Researcher: The target is a DUF503 domain-containing protein from unclassified bacteria, possibly just one domain of it: MDDVRIYTGTLIADLLYSSARSLKERRGPLRAISQRLRNNDFAVAQVGPADRVQRVFLAVTAVSGREGLLQKRLDEAERIIFAGEFEVADLRRVITSETFHSY

The starting nanobody, numbered sequentially along its chain, is: EVQLVESGGGLVQAGGSLRLSCAASGSTVSGNHMGWYRQAPGKQRVVVASISPFDITYYSNSVKGRFTISRDNAKNTVYLQMNSLKPEDTAVYYCWLNVGSSNHYWGQGTQVTVSS

The predicted pose of the binder on its target:
């Protein structure tokens, strides 16, 4: 039986939108960055507190059979985040690996 | 145990330059996601620069064109070259290092003060 190696990586971005005065004002920028990430085949979720007008936490996840390729995918996610309208307060990569055992 | 030690901060007049250094021990800087963030008193922390495992760099809009992140794998050190400094750049600067699956490290910080 062959083992299958899986790498899952999440870029967690703590984002600021200091000019927003309401949740409505950040909705367009948040939708835009999320859609760009999804169009590049990332899984995207807003996580943590949803009621902060000027702060949002975004989780962006990819999967690969090779860690080097996963890291390059996270590089692309980071590029998209830095190109957006949000200022980045914190940025973290969380990478996990698993071996799927065939029985 | 991973340790990061920042140095190179200080007092400088507006328009001046400083080069910050982040010496790592207990892990390599090569092939790891690293960066710099800063925090001024009463302000939210912000990431000013990052460098990917493949040496791809990113900058906040407030420092693009003025700051450059780089690393020297032989010295196990990451740098932040800060040019055209402004009073708004006054902050404590911290480097950070991401090692392995979820290990994040950062140093004690180095103060940068830009006078007008």
């Amino acid at each position: 039986m062959d083992d299958v190696r899986i790498y899952t990586g999440t870029l967690i971005a703590d984002l600021l939108y200091s000019s927003a005065r309401s949740l409505k004002e950040r909705r367009g920028p948040l939708r835009a960055i999320s859609q760009r990430l999804r169009n590049n085949d990332f899984a995207v979720a807003q996580v943590g507190p949803a009621d902060r007008v000027q702060r949002v936490f975004l989780a962006v996840t990819a999967v690969s059979g090779r860690e080097g390729l996963l890291q390059k995918r996270l590089d692309e996610a980071e590029r998209i985040i830095f190109a957006g309208e949000f200022e980045v307060a914190d940025l973290r990569r969380v990478i996990t690996s698993e071996t799927f055992h065939s029985y | 145990e991973v340790q990061l030690v920042e140095s190179g901060g200080g007092l400088v007049q507006a328009g001046g330059s400083l080069r910050l250094s982040c010496a790592a021990s207990g892990s390599t800087v090569s092939g790891n996601h690293m960066g710099w963030y800063r925090q001024a008193p009463g302000k939210q922390r912000v990431v000013v620069a990052s460098i990917s495992p493949f040496d791809i760099t990113y900058y906040s809009n407030s420092v693009k064109g003025r700051f450059t992140i780089s690393r020297d794998n032989a010295k196990n050190t990451v740098y932040l070259q800060m040019n055209s400094l402004k009073p708004e750049d006054t902050a404590v600067y911290y480097c950070w290092l991401n090692v392995g699956s979820s290990n994040h490290y950062w140093g004690q910080g180095t103060q940068v003060t830009v006078s007008s």

Modeller: All structures and binding effects here are predicted by computation, not measured in a laboratory.

Researcher: What do Y58I, N98Q and H104R do together? The binder's CDR2 Tyr58 hydrogen-bonds to the target's Asp75 backbone and rests on Glu78, Arg79 and Phe82. In CDR3, Asn98 bonds to the target's Arg93 backbone and His104 lies against Arg92.

Modeller: Predicted affinity rises, making this the best design so far. Ile58 gives up the hydrogen bond but covers the same helical patch, and Gln98 keeps its backbone bond. Arg104 forms a salt bridge with the target's Asp90 and bonds to the Leu91 backbone, though it sits near the like-charged Arg92. No single mutation can take the credit.

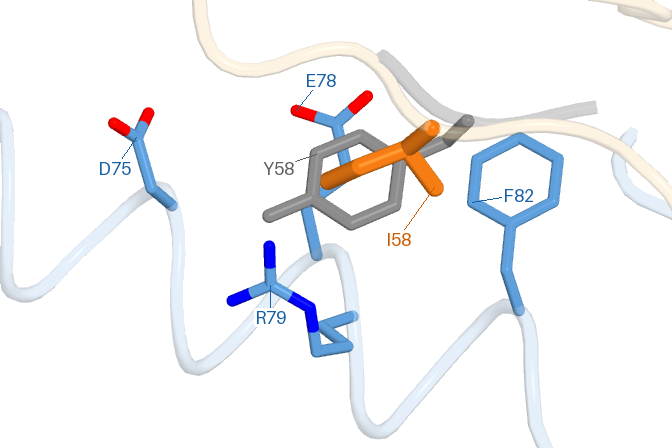
Y58I beside Asp75, Glu78, Arg79 and Phe82, with the old side chain gray, the new one orange and target residues blue. In every panel, a dashed line is a polar contact in that particular model; some don't hold up in repeat predictions, and the text doesn't count them.

Researcher: What about I56L, Q98N and S101T? Ile56 in CDR2 touches the target's Asp75, while Gln98 and Ser101 bond to its strand backbone at Arg93 and Ile95.

Modeller: Predicted binding is about the same, so none is kept. Leu56 still meets Asp75. The shorter Asn98 loses its bond, while Thr101 lies against Ile95 and pairs with it backbone to backbone. Loss and gain may cancel.

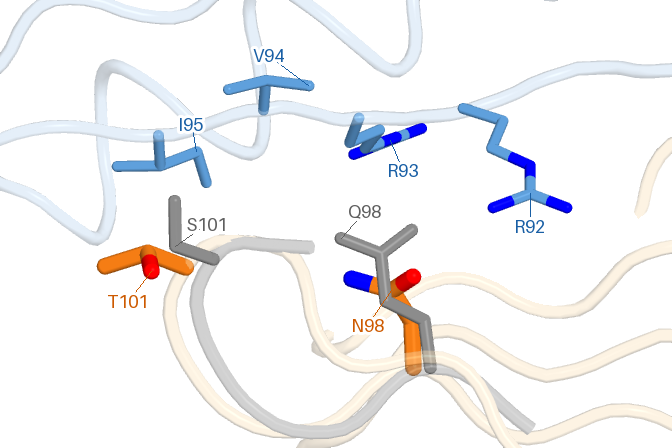
S101T and Q98N near the target's Arg93, Val94 and Ile95.

Researcher: How do S52T, I56V and R104H fare? Ser52 in CDR2 hydrogen-bonds to the target's Asp75, Ile56 touches it, and Arg104 engages Asp90 and Leu91.

Modeller: The variant is predicted to bind more tightly and becomes the best design so far. Thr52 keeps the bond and adds packing against Asp75, which Val56 still touches. His104 returns to Arg92, and the salt bridges from binder positions 45 and 104 to Asp90 disappear. A snugger fit at Asp75, or less repulsion from Arg92, may outweigh that loss.

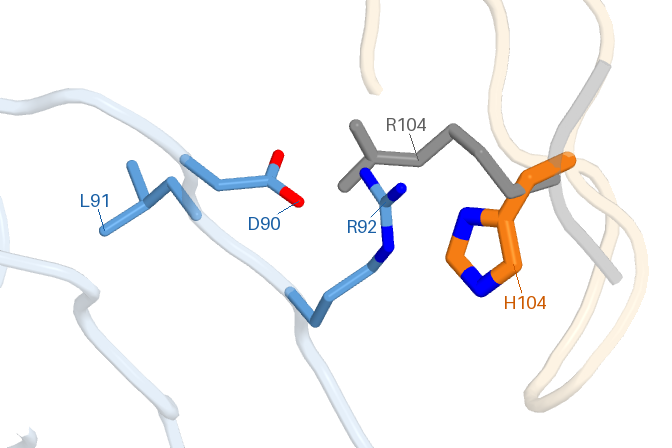
R104H beside the target's Asp90, Leu91 and Arg92.

Researcher: And I58A alone? Ile58 lies across the target's Glu78, Arg79 and Phe82.

Modeller: That is predicted to weaken binding, so Ile58 stays. Alanine reaches only Phe82. Its methyl group is probably too small to cover the carbon stretches of Glu78 and Arg79, which offer a packing surface despite their charged tips.

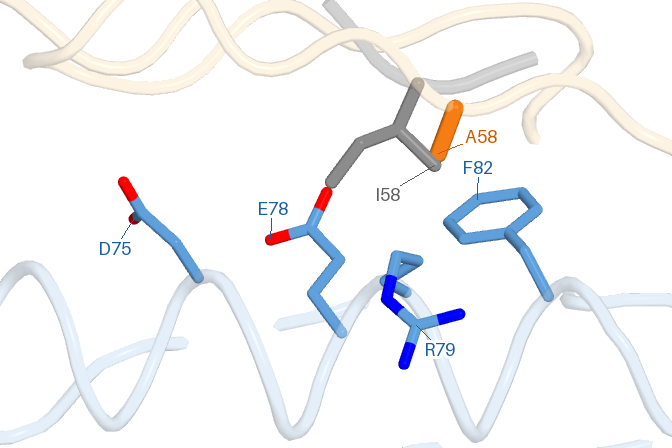
I58A with the target's Asp75, Glu78, Arg79 and Phe82.

Researcher: Its CDR2 neighbour Tyr59 only grazes the target's Phe82. What does Y59S do?

Modeller: Predicted affinity holds steady, and the mutation is not adopted. Serine is just as peripheral, suggesting that the tyrosine ring contributes little to the interface.

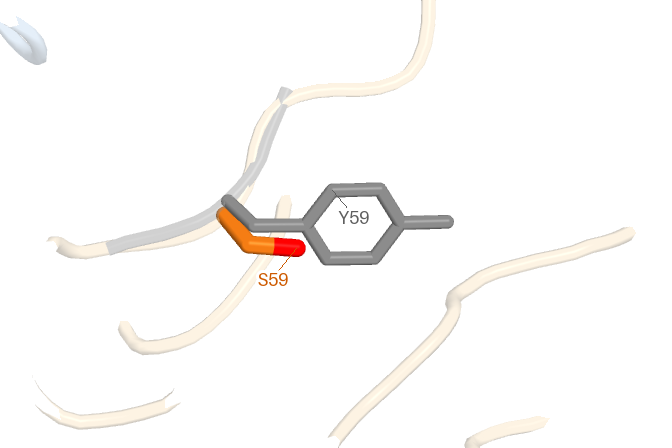
Y59S, with no target residue close enough to be drawn.

Researcher: And Y59W, replacing that same lightly touching tyrosine?

Modeller: Here predicted affinity falls, so Tyr59 remains. Tryptophan gets no better hold on Phe82, and the binder's Ser101 gains contact with the target's Val94. These contacts do not explain the decline.

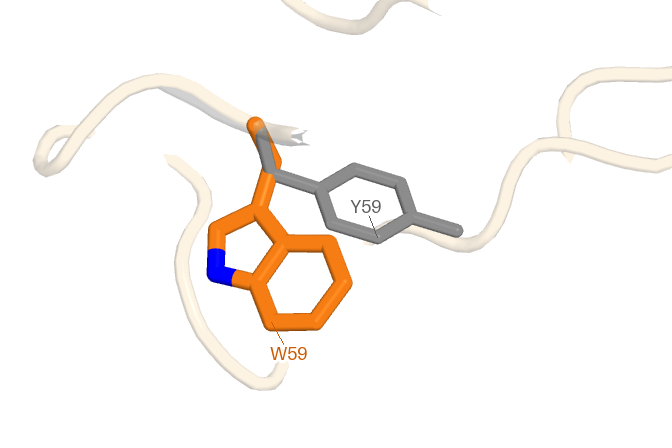
Y59W, with no target residue near enough to show.

Researcher: Take V56F, I58M and S101A. Val56 meets the target's Asp75, Ile58 covers Glu78, Arg79 and Phe82, and Ser101 bonds to the Ile95 backbone.

Modeller: This set is predicted to weaken binding and is dropped. Phe56 and Met58 keep the same partners, but Ala101, lacking a hydroxyl, only brushes the strand. The lost bond is a plausible cause, though a poorer fit of either larger side chain could contribute.

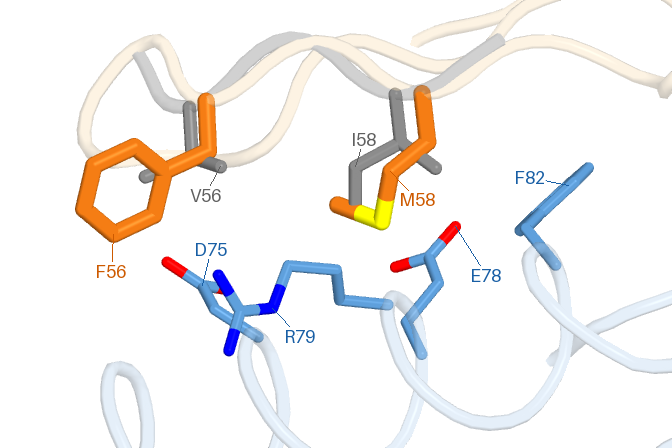
I58M and V56F beside the target's Asp75, Glu78, Arg79 and Phe82.

Researcher: What of P53F, Y59W and S101N? Pro53 in CDR2 skims the target's Gln71, Asp75 and Arg93, Tyr59 skims Phe82, and Ser101 bonds to Ile95.

Modeller: There is no clear change in predicted binding, and nothing is carried forward. Phe53 rests on Gln71, Trp59 stays peripheral, and Asn101 keeps the Ile95 bond while touching Val94. The added packing may offset the cost that Trp59 shows alone.

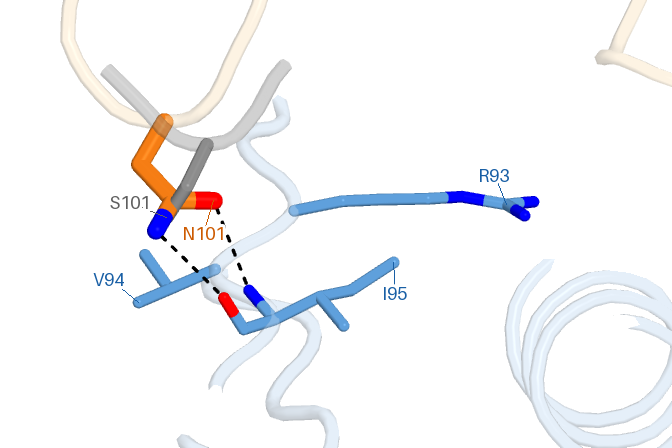
S101N near the target's Arg93, Val94 and Ile95.

Researcher: How about S50A, P53Y and V56I, all in CDR2? Ser50 hydrogen-bonds to the target's Glu78, Pro53 has only glancing contacts, and Val56 touches Asp75.

Modeller: Predicted affinity stays level, leaving the best design so far unchanged. Ala50 loses the bond and Ile56 slips away from Asp75. Tyr53 takes over the Gln71 contact from the binder's Phe54, and framework Arg45 regains its salt bridge with the target's Asp90. Contacts seem to be traded without net benefit.

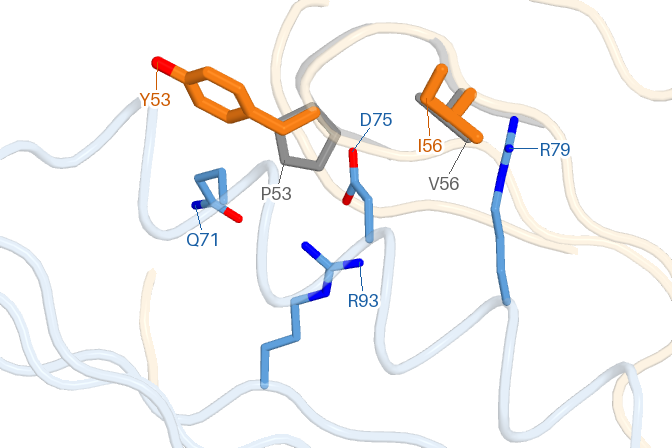
V56I and P53Y with the target's Gln71, Asp75, Arg79 and Arg93.

Researcher: Consider I58K, W96Y and S101P. Ile58 covers the target's Glu78, Arg79 and Phe82, Trp96 in CDR3 grazes Leu91, and Ser101 bonds to Ile95.

Modeller: Predicted affinity falls sharply, and the variant is discarded. No reliable bound arrangement emerges, so there are no contacts to read. Lysine might be repelled by Arg79, and proline, which constrains the backbone and lacks an amide hydrogen, might disrupt the loop's fit to the strand. Neither idea is tested separately.

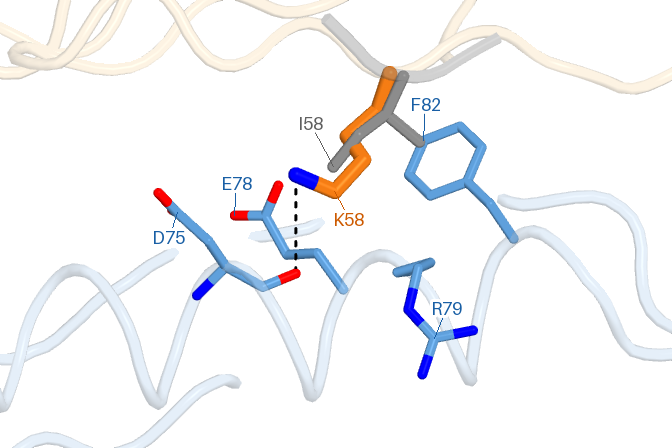
I58K with the target's Asp75, Glu78, Arg79 and Phe82.

Researcher: What happens with H33E, I58L and S101W? His33 in CDR1 hydrogen-bonds to the target's Glu78 and touches Arg93. Ile58 sits on the helix, and Ser101 bonds to Ile95.

Modeller: The variant is predicted to bind far more weakly and is set aside. It cannot be placed on the target with confidence. Glu33 would bring a negative charge to Glu78 in place of a hydrogen-bond donor, making it a likely suspect, but the other mutations could share responsibility.

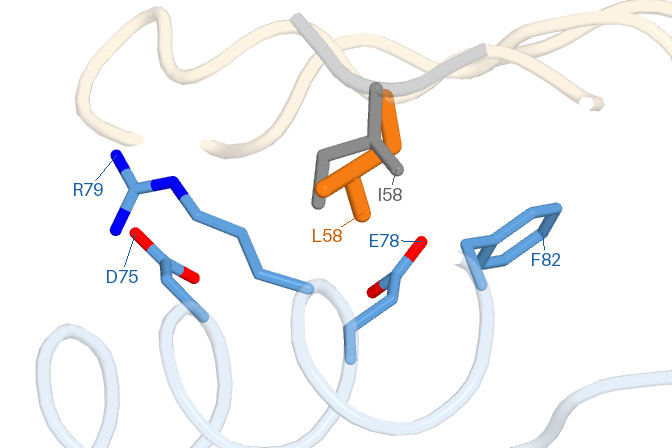
I58L near the target's Glu78, Arg79 and Phe82, with the variant laid onto the earlier design's pose.

Researcher: And S50A by itself, at the serine that bonds to the target's Glu78?

Modeller: Predicted binding is essentially unchanged, and Ser50 stays. Alanine hardly reaches Glu78, so this bond appears dispensable, perhaps because the binder's His33 still partners that carboxylate.

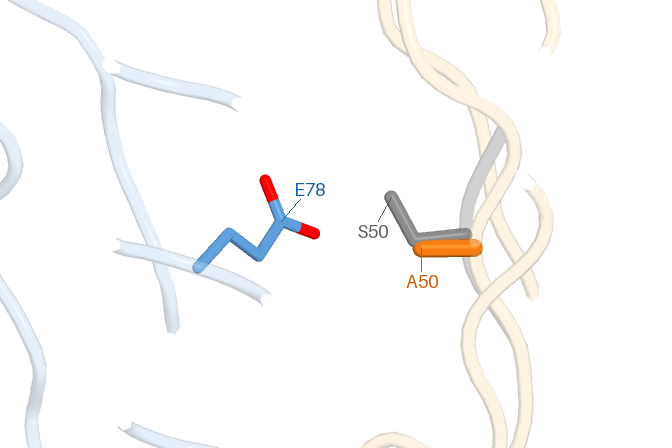
S50A beside the target's Glu78.

Researcher: What about T52G, P53F and S101E? Thr52 bonds to and presses against the target's Asp75, Pro53 skims the surface nearby, and Ser101 bonds to Ile95.

Modeller: Predicted affinity hardly moves, so these are not kept. Gly52 largely lets go of Asp75, while Phe53 meets Gly68 and Gln71 and the binder's Phe54 loses Gln71. Glu101 lies against Ile95 and pairs with its backbone, which needs no particular side chain. These gains may compensate for losing the threonine.

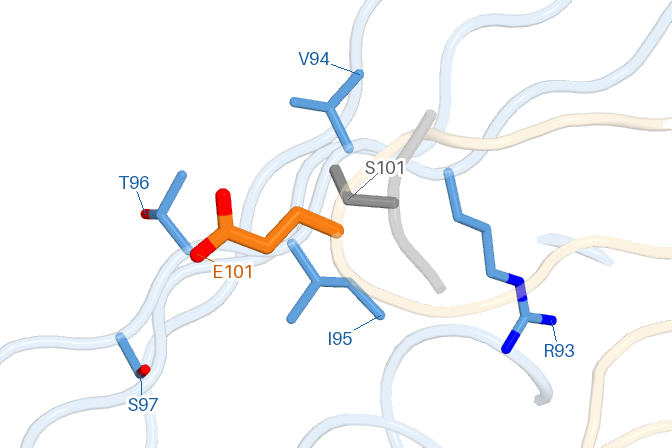
S101E along the target's Arg93, Val94, Ile95, Thr96 and Ser97.

Researcher: Now T52A, F54D and Y59F. Thr52 holds the target's Asp75, Phe54 in CDR2 rests on Gly68, Gln71 and Lys72, and Tyr59 grazes Phe82.

Modeller: Together they are predicted to weaken binding, and none is retained. Ala52 loses the bond, Phe59 stays peripheral, and Asp54 gives up the packing while placing its negative charge near Asp75. The binder's His33 switches its bonding from Glu78 to Asp75 and Arg93. Since a variant with Gly52 holds level, the aspartate is the likelier cause.

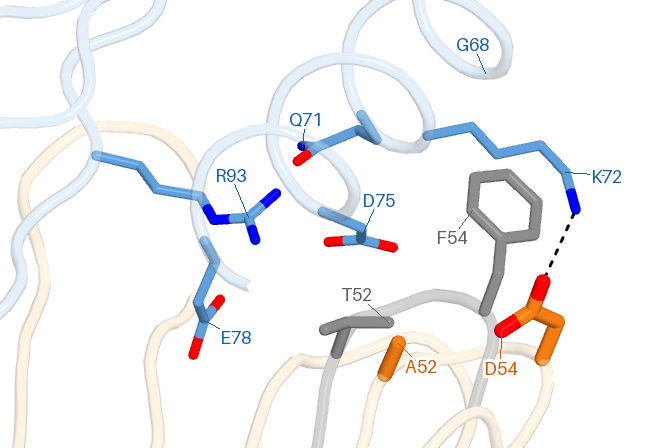
F54D and T52A near the target's Gly68, Gln71, Lys72 and Asp75.

Researcher: What does F54L do alone, replacing the ring that lies on the target's Gly68, Gln71 and Lys72?

Modeller: It is predicted to strengthen binding, giving a new best design so far. Leu54 leaves Gly68 but keeps Gln71 and Lys72. The binder's Pro53 now meets Gln71, Thr52 reaches Arg93, and Ser101 touches Val94. A smaller hydrophobic side chain may let its neighbours settle closer.

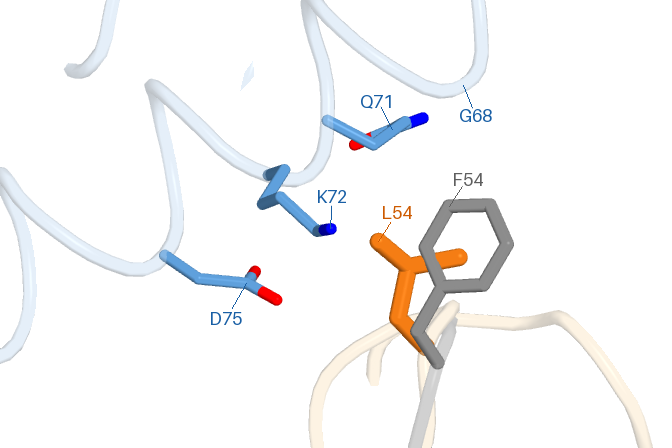
F54L beside the target's Gly68, Gln71, Lys72 and Asp75.

Researcher: How do T52S, L54I and S101G compare? Thr52 bonds to the target's Asp75 and touches Arg93, Leu54 meets Gln71 and Lys72, and Ser101 touches Val94 and bonds to Ile95.

Modeller: This variant is predicted to bind more weakly and is left behind. Ile54 keeps the same partners, but Ser52 retains only its hydrogen bond and Gly101 scarcely meets the strand. The binder's His33 also loses its bond to Glu78. Several small losses probably add up.

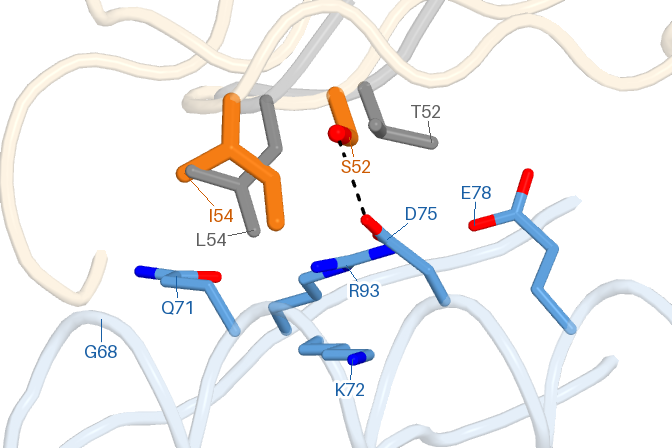
L54I and T52S near the target's Gln71, Lys72, Asp75 and Arg93.

Researcher: And Y59L, Q98K and S101K? Tyr59 brushes the target's Phe82, Gln98 bonds to the Arg93 backbone, and Ser101 engages Val94 and Ile95.

Modeller: Predicted affinity falls steeply, so all are dropped. Leu59 remains peripheral and Lys98 keeps the backbone bond, but Lys101 finds no lasting contact, and the binder's His104 loses its hydrogen bond to Arg92. Adding positive charges beside the target's Arg92 and Arg93 plausibly pushes CDR3 away.

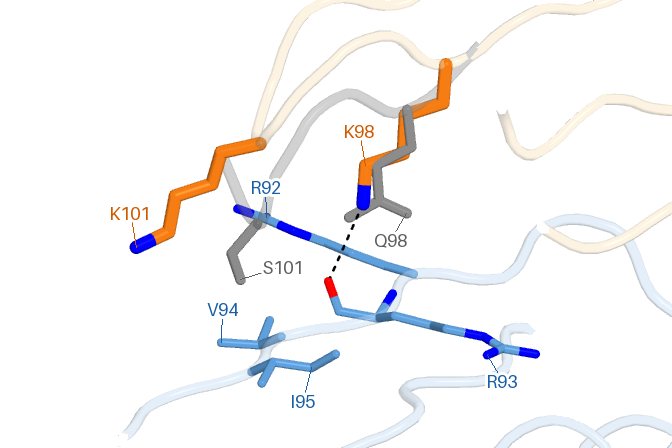
S101K and Q98K near the target's Arg92, Arg93, Val94 and Ile95.

Researcher: What about G100Q, S101Y and H104S in CDR3? Gly100 skims the target's Arg93, Ser101 holds Val94 and Ile95, and His104 bonds to and lies against Arg92.

Modeller: Binding is predicted to stay much the same, and the variant is not adopted. Gln100 and Ser104 make no stable contact, while Tyr101 rests on Ile95 and hydrogen-bonds to the target's Glu67. That new bond may make up for losing Arg92.

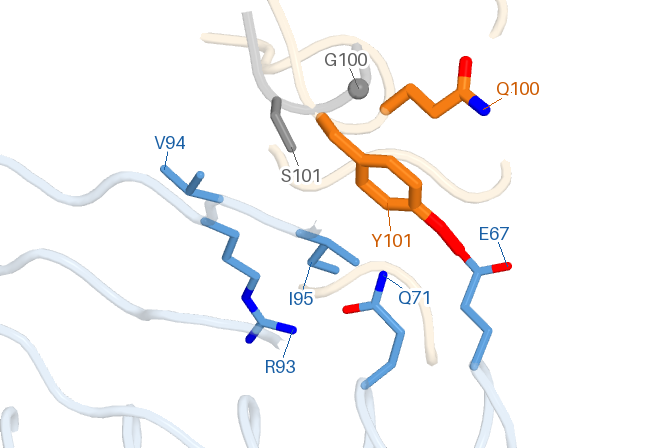
S101Y and G100Q near the target's Glu67, Arg93, Val94 and Ile95.

Researcher: Which design comes out best overall?

Modeller: The one carrying S52T, F54L, I56V, Y58I and N98Q, with His104 restored. It has a confidently modelled interface and is predicted to bind far more tightly than the start: EVQLVESGGGLVQAGGSLRLSCAASGSTVSGNHMGWYRQAPGKQRVVVASITPLDVTIYSNSVKGRFTISRDNAKNTVYLQMNSLKPEDTAVYYCWLQVGSSNHYWGQGTQVTVSS

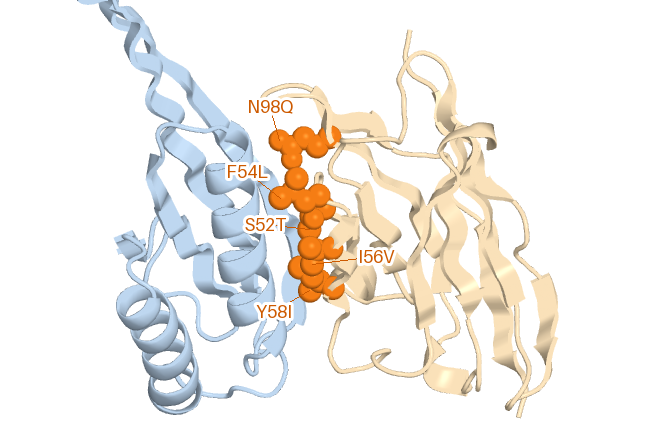
The final complex, with the target pale blue, the binder pale orange and side chains that differ from the start as orange spheres.

Researcher: What does this target want from a binder?

Modeller: The predictions favor covering both its helix and its neighbouring strand. On the helix, they favor medium-sized hydrophobic side chains: binder Leu54 against Gln71 and Lys72, and Ile58 across Glu78, Arg79 and Phe82. These positions have the clearest support from single mutations. Thr52 and Val56 suit the target's Asp75, and His33 supplies a donor to Glu78, though their evidence comes from combinations.

Along the strand, they favor uncharged backbone partners: framework Val47 pairing with the target's Val88, Gln98 bonding to Arg93, and a residue at binder position 101 that stays in touch with Ile95, as serine, threonine and asparagine do. Binder positions 50 and 59 gain nothing from the replacements tried.

The predictions disfavor alanine at 58 and tryptophan at 59. Less certainly, they argue against acidic residues at 33 or 54, which face the target's Glu78 and Asp75, and against lysines near its arginines.